The target is an 8-oxo-dGTP diphosphatase, an enzyme that hydrolyses an oxidized nucleotide before it can be built into DNA. The site is an exposed edge of its β-sheet, flanked by helices and loops, where aliphatic and aromatic side chains lie among glutamates and lysines.

Target sequence: MIRNVAIIILYDNKKRILLQHRKEDAERLPGYWGFFGGGIDEGETPEEAVRRETKEELNYELGNPKLIMVQEFKGKHHDGTKYVFVEKYNPSKKLKLCEGQGMKWVLLNETKLLKIVDHDIEVLGYIKDKF

The starting design, an 88-residue minibinder: MAVIEIDDDDLSSLPPEERERVERRIERVLNAVLDYLKSRNGGSKVTAVPRVTPVKSPDDGDVRKVRVKLKVPYNDGNSEEEILITIA

In silico complex, binder last:
């Protein structure tokens, strides 16, 4: 089974990134922290998917998201590709959590204290080196 | 015309069969990156020449990561974008 996903990392001028925090009673990965985003639909580009998912999950219109990383993965149930986009948060636009468990701005240098899956830890390591 | 530049020093030490496998995996992911770059240019032909640098793992010498550097030849050609690709 092939699954391609596009994720967004919004960052601000205080070296924080916006993460999703799963509730402790969540069915999958309880208490884990992750990125907003989702599956790329058939006929959709990764950028189209990340714009759609960000609007759906956060009611936020991306301006000019930049692709910084592409992760090939082999999962227990799925193989696929994750496209990682970043964009500086525009504070004149409000975020509204429309879907999902929760959202929090987290200091980039404090993410090592969080429950995060290994391949997302790789992403965080890369953006720490670039920012 | 997009031309892919690969750093031969990192790949030339691999056995031929392993080199071919790594190159096919790089090409697969790189095609998705090139599609993204094309879409950013409004569907126009990509004029940037990607430079691909395989990254050997210090543990076993296998190639699990690829740096793709893109020089954009518009303006003064000083802009450089970097995308990291990890290979499963």
């Amino acid at each position: 089974m092939i699954r391609n996903v596009a994720i967004i990392i919004l960052y601000d001028n205080k070296k924080r990134i916006l993460l999703q925090h799963r509730k402790e009673d969540a069915e999958r990965l309880p208490g884990y922290w992750g990125f907003f985003g989702g599956g790329i639909d058939e006929g959709e580009t990764p950028e189209e998917a990340v714009r759609r998912e960000t609007k759906e999950e956060l009611n936020y219109e991306l301006g000019n998201p930049k692709l910084i990383m592409v992760q090939e993965f082999k999962g227990k149930h799925h193989d696929g590709t994750k496209y990682v986009f970043v964009e500086k948060y525009n504070p004149s636009k409000k975020l509204k959590l429309c879907e999902g468990q929760g959202m929090k701005w987290v200091l980039l240098n404090e993410t090592k204290l969080l429950k995060i899956v290994d391949h997302d830890i790789e992403v965080l390591g890369y953006i720490k080196d670039k920012f | 015309m997009a031309v892919i530049e690969i750093d031969d020093d990192d790949l030339s030490s691999l056995p031929p069969e392993e080199r071919e496998r790594v190159e096919r995996r790089i090409e697969r992911v790189l095609n998705a990156v090139l599609d993204y770059l094309k879409s950013r240019n409004g569907g126009s032909k990509v004029t940037a020449v990607p430079r691909v640098t395989p990254v050997k793992s210090p543990d076993d010498g296998d190639v699990r990561k690829v740096r793709v550097k893109l020089k954009v030849p518009y303006n003064d050609g000083n802009s450089e974008e970097e995308i990291l690709i990890t290979i499963a």

All structures here are computed, and every outcome is a prediction from the modelled interface rather than a measurement.

The binder's third strand runs along the sheet edge, with Leu84 and Thr86 forming backbone hydrogen bonds to the target's Ile68, Val70 and Glu72. Its second helix covers the adjoining face, setting Val29, Ala32 and Tyr36 against the target's Val70, Tyr83 and Phe85, respectively. Mutations are always in the binder, and each variant is made from the best design so far, called the working design.

Per the model, Arg28→Lys + Ile83→Thr probably impairs recognition of the target. Arg28 forms a salt bridge with the target's Glu72, while Ile83 lies against its Leu67, Ile68 and Met69. Lysine keeps the charge with less reach, and threonine brings a hydroxyl into nonpolar surroundings. Either could be costly, but the variant has no reliable pose to inspect.

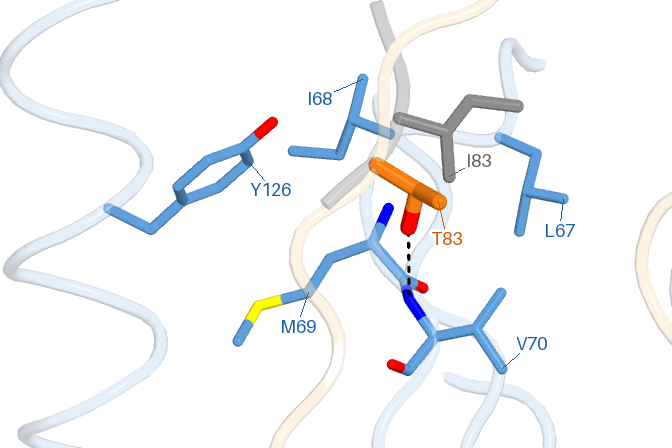
Ile83→Thr near the target's Leu67, Ile68 and Met69, with the old side chain gray, the new one orange and target residues blue. Only one of the repeated predictions is pictured each time, with dashes for its possible hydrogen bonds; the description keeps to bonds found in a majority of the models.

With Arg40→Leu + Ile83→Phe, the binder may well bind less avidly, the model suggests. Arg40, on the helix, grazes the target's Glu47, Asn64 and Lys66, polar neighbours to which leucine can offer no side-chain hydrogen bond. At 83, a rigid ring may fit poorly where isoleucine nestles. The placement is too uncertain to tell these explanations apart.

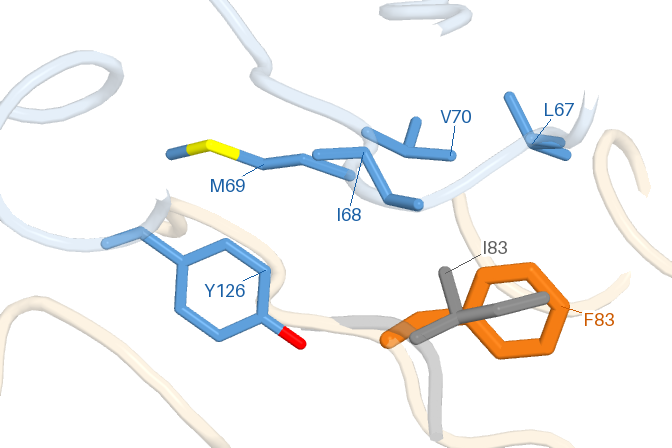
Ile83→Phe beside the target's Leu67, Ile68, Met69 and Val70.

Once Lys65→Asp + Ile83→Phe is in the sequence, predicted affinity is lower, again without a dependable pose. Lys65, on the second strand, lies just within reach of the target's Glu122, which would tend to repel aspartate. Phe83 is common to both recent losses, casting suspicion on the ring without isolating its effect.

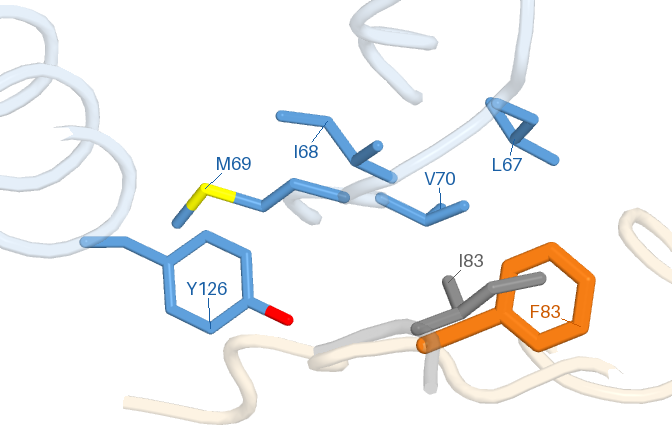
Ile83→Phe with the target's Leu67 to Val70 and Tyr126.

Introduced into the working design, Glu82→Gln + Ile85→Lys produces a predicted loss in binding. Both strand residues are marginal contacts: Glu82 with the target's Ile68, Tyr126 and Lys130, and Ile85 with its Val70. The model cannot place the variant securely. Removing an acid near a lysine, or replacing a good strand former with a charge near valine, might be responsible.

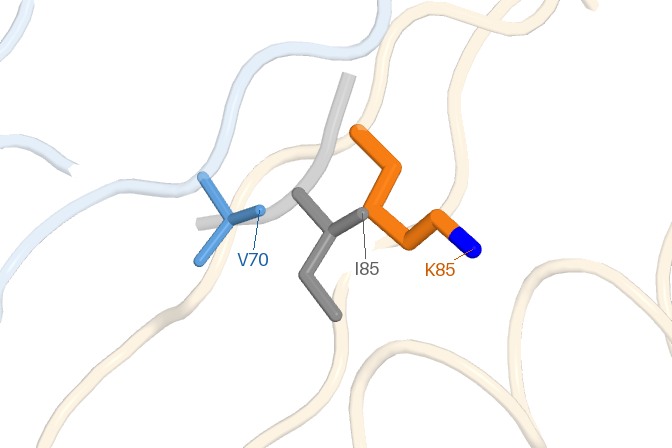
Ile85→Lys near the target's Val70, with the variant laid onto the earlier design's pose.

Following Ile83→Val + Thr86→Arg, the target is expected to be bound less well. Valine offers less surface to the target's Leu67, Ile68 and Met69. Thr86 pairs with the target's Val70 and Glu72 through its backbone, which arginine could in principle do too. No trustworthy complex emerges, so the working design is still the starting one.

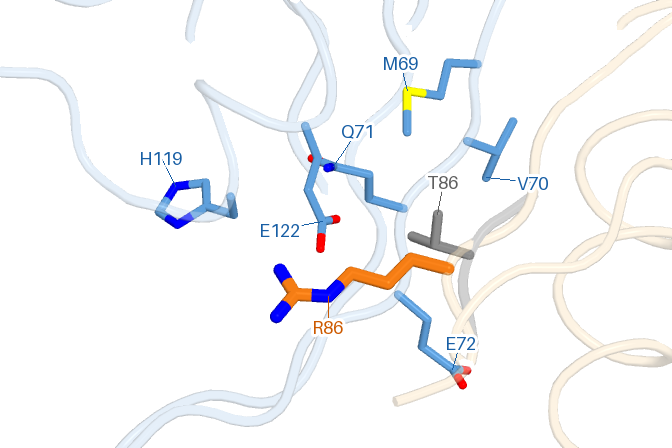
Thr86→Arg among the target's Met69, Val70, Glu72 and Glu122.

Per the model, Ser39→Arg + Ile87→Leu probably enhances recognition. Ser39 only skims the target's Glu47, whereas the longer arginine rests against its Thr45. Residue 87 stays in faint contact with the target's Glu72. Extending the helix's reach into an acidic neighbourhood is a plausible benefit, though leucine may contribute. Both mutations enter the working design.

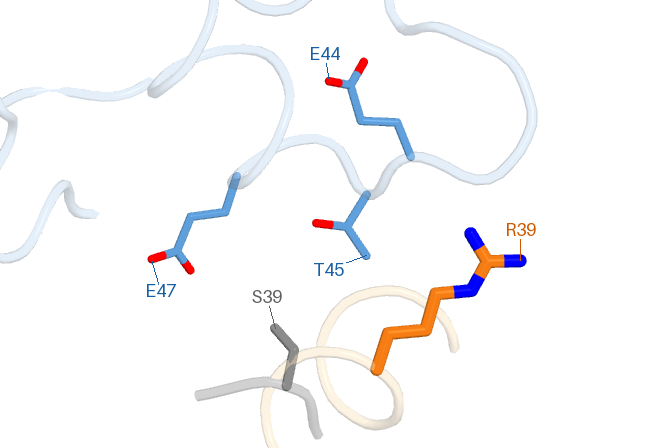
Ser39→Arg near the target's Glu44, Thr45 and Glu47.

With Tyr36→Trp + Leu84→Phe, the modelled binder may well hold the target less avidly. In the working design, Tyr36 sits among the target's Pro46, Glu47, Leu67 and Phe85, and Leu84 meets its Met69 and Tyr126 from the paired strand. Enlarging both could crowd well-fitted surfaces, although the variant's position is unresolved.

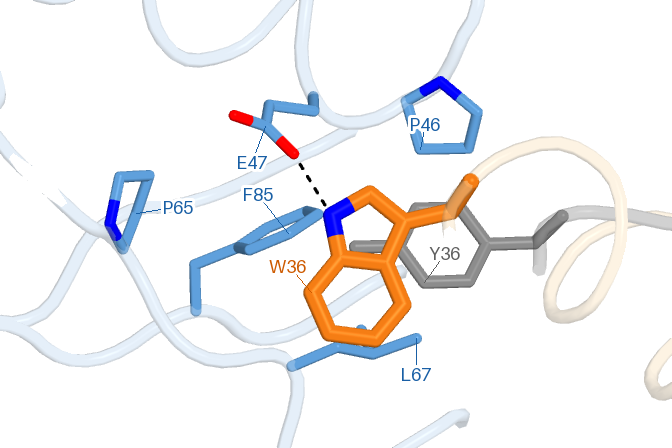
Tyr36→Trp among the target's Pro46, Glu47, Leu67 and Phe85.

Once Glu81→Gln + Ile83→Leu is in place, computed affinity is essentially unchanged. Residue 81 exchanges a salt bridge with the target's Lys66 for a hydrogen bond to its Leu67 backbone. Leu83 retains only the target's Ile68 from isoleucine's patch, while Tyr36 gains the target's Thr45 and Thr86 a hydrogen bond to its Glu122. Gains and losses appear to balance, and the working design stands.

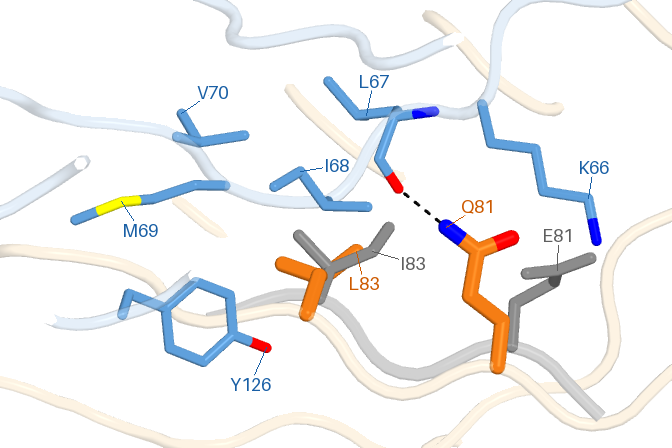
Glu81→Gln + Ile83→Leu along the target's Lys66 to Val70.

Introduced into the working design, Val29→Arg + Leu87→His produces a large loss in predicted binding. Val29 leans on the target's Glu72, and Leu87 brushes it. Arginine might seem a natural partner for that acid, yet no credible pose results. Position 29 began against the target's Val70 as well, and may be too enclosed for a long, charged chain; histidine could also be at fault.

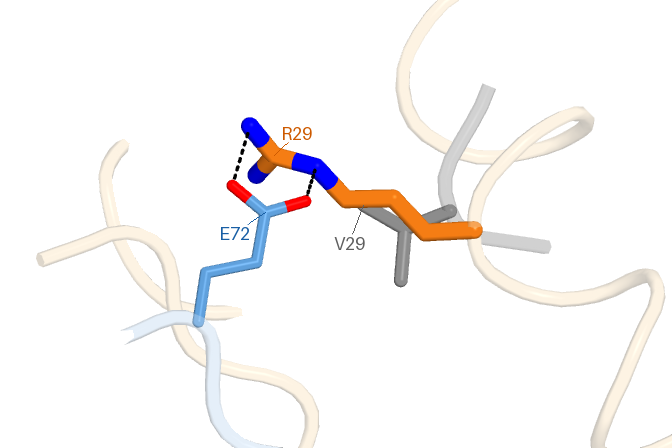
Val29→Arg beside the target's Glu72.

Following Glu82→Asp + Leu87→Ile, the target is predicted to be held more weakly. Glu82 has only glancing contact with the target's Leu67, Ile68 and Tyr126, and Leu87 with its Glu72. These contacts do not explain the result, and the new pose is uncertain. Aspartate's low preference for strands is one possibility; undoing Leu87 is another.

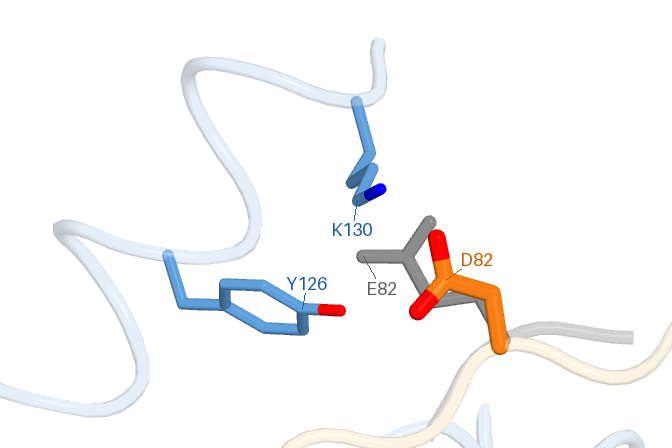
Glu82→Asp near the target's Tyr126 and Lys130.

Per the model, Val33→Leu + Tyr36→Leu probably leaves recognition intact. Residue 33 shifts its light touch from the target's Val70 to Leu67. Leu36 keeps the target's Glu47 and Phe85 but gives up Pro46 and Leu67, and Ala88 loses its backbone hydrogen bond to the target's Glu72. An aromatic ring at 36 thus seems dispensable, at least alongside Leu33. Neither mutation is kept.

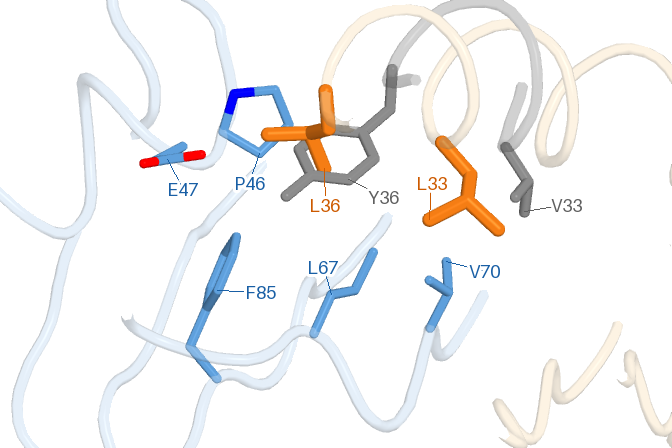
Val33→Leu + Tyr36→Leu facing the target's Pro46, Glu47, Leu67, Val70 and Phe85.

With Ala32→Val + Ala88→Asn, the binder may well bind far more avidly, according to the prediction. Ala32 scarcely reaches the target's Tyr83, but valine engages both that ring and Pro46, apparently filling a nonpolar gap. Asn88 lies more loosely against the target's Glu72, Phe73 and Lys74 than alanine does. Arg40 gains the target's Lys66, while Tyr36 leaves its Phe85, and Arg28 and Lys65 lose their salt bridges to its Glu72 and Glu122. Close packing may matter more here than those ion pairs. This becomes the working design.

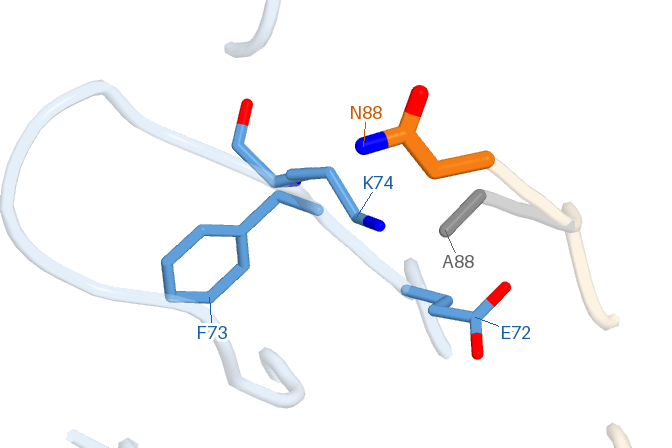
Ala88→Asn beside the target's Glu72, Phe73 and Lys74.

Once Arg40→Lys + Asn88→Trp is in the sequence, predicted affinity is much lower. Lys40 preserves arginine's hydrogen bond to the target's Asn64 and, leaving its Lys66, adds a salt bridge to Glu47 and a bond to the Pro65 backbone. Trp88 finds little to hold. Val29, Tyr36 and Lys65 recover earlier contacts, but Val32 parts from the target's Pro46. That separation may matter, though the contacts hardly account for so large a fall.

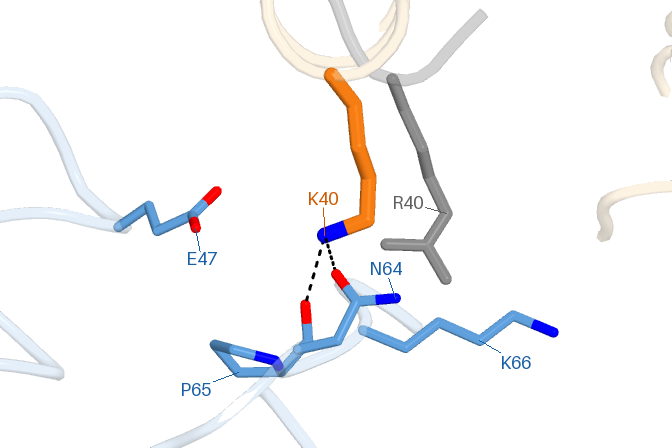
Arg40→Lys among the target's Glu47, Asn64, Pro65 and Lys66.

Introduced into the working design, Val29→Ile + Thr86→Arg produces a gain in computed binding. Isoleucine keeps the target's Val70 and extends to its Thr81. Arg86 preserves the backbone pairing, lies along the target's Met69 and forms a salt bridge with its Glu122, a good use of a nonpolar stem and charged tip. Tyr36 regains the target's Phe85. Both mutations are carried forward. The earlier loss with Arg86 may therefore reflect Val83 or the different background.

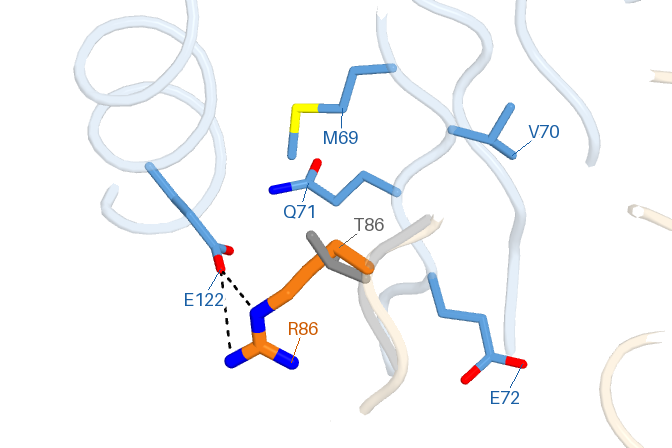
Thr86→Arg with the target's Met69, Val70, Glu72 and Glu122.

Following Ala2→Asn + Asn88→Ala, the target is expected to be bound about as well as before. Loop residue 2 makes no lasting contact in either form. Asn88 now hydrogen-bonds to the target's Glu72 through its backbone, and alanine does likewise while adding contact with Phe73. Ile29 picks up the target's Glu72 as Tyr36 loses its Phe85. The working design is retained, but this indifference at 88 points to Val32 as the likelier source of the earlier large gain.

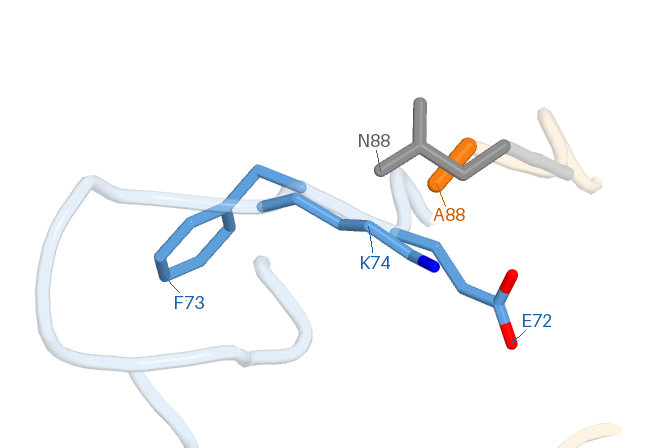
Asn88→Ala against the target's Glu72, Phe73 and Lys74.

Per the model, Tyr36→Ser + Arg40→Lys probably impairs recognition severely. Tyr36 hydrogen-bonds to the target's Leu67 backbone and covers Leu67 and Phe85, whereas serine reaches only its Thr45. Lys40 keeps the target's Asn64 but trades the Pro65 backbone bond for a salt bridge with Glu47. Ile29 slips from the target's Thr81, and new contacts from Ile29, Val33 and Arg39 do not compensate. Lost hydrophobic bulk is a likely cause, although Lys40 has now accompanied two steep declines.

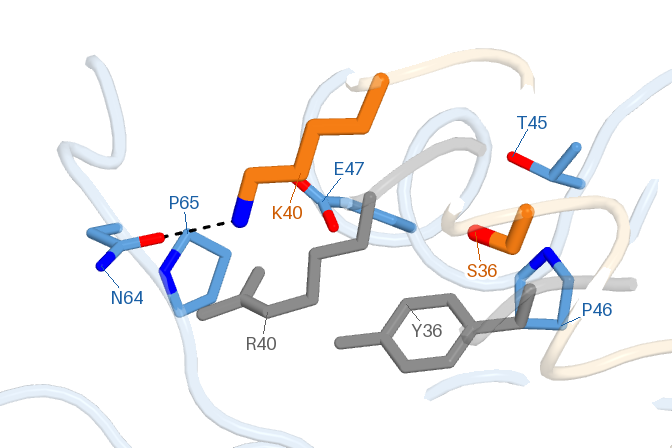
Tyr36→Ser + Arg40→Lys near the target's Thr45, Pro46, Glu47, Asn64 and Pro65, with the old binder laid onto the new pose.

With Arg25→Lys + Leu84→Lys, the predicted binder may well bind much less avidly. Lys25 maintains the salt bridge to the target's Glu72 and lies closer against it. Lys84 keeps the backbone pairing and the target's Tyr126, and adds its Met69, while Ile29 loses the target's Thr81. So little disruption leaves the loss largely unexplained, though sheltering a charge between methionine and tyrosine could be expensive.

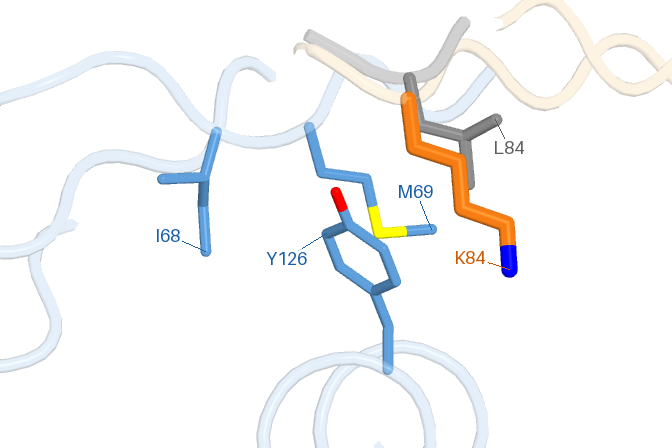
Leu84→Lys beside the target's Ile68, Met69 and Tyr126.

The best design overall carries Val29→Ile + Ala32→Val + Ser39→Arg + Thr86→Arg + Ile87→Leu + Ala88→Asn. Its interface is modelled with confidence, and its predicted binding is far better than that of the start.

Final sequence: MAVIEIDDDDLSSLPPEERERVERRIERILNVVLDYLKRRNGGSKVTAVPRVTPVKSPDDGDVRKVRVKLKVPYNDGNSEEEILIRLN

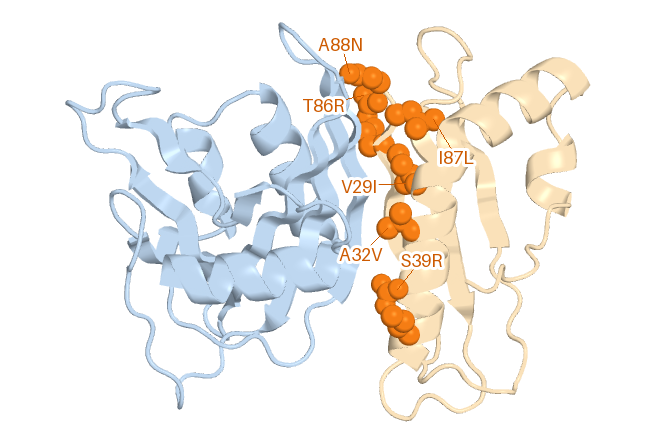
The whole final complex, with the target pale blue, the binder pale orange and side chains that differ from the start as orange spheres.

The predictions favor a binder that extends the target's sheet through the backbone of positions 84 and 86 and covers the adjoining face with snug nonpolar side chains. On the helix, these are isoleucine at 29 for the target's Val70 and Thr81, valine at 32 for its Pro46 and Tyr83, and tyrosine, or perhaps leucine, at 36 for its Phe85. On the strand, they are isoleucine or leucine at 83 and leucine at 84. Around this core, arginine is favored at 25 for the target's Glu72, at 40 for its Asn64 and Pro65 backbone, and at 86 for its Met69 and Glu122. Alanine and asparagine serve equally at 88.

Because mutations come in pairs, the cautions are provisional. The predictions disfavor positive charge at 29 or 84, phenylalanine at 83 or 84, smaller side chains at 83, serine or tryptophan at 36, and replacement of Arg40. An added salt bridge is no assurance of better predicted binding, particularly when nonpolar contacts loosen as it forms.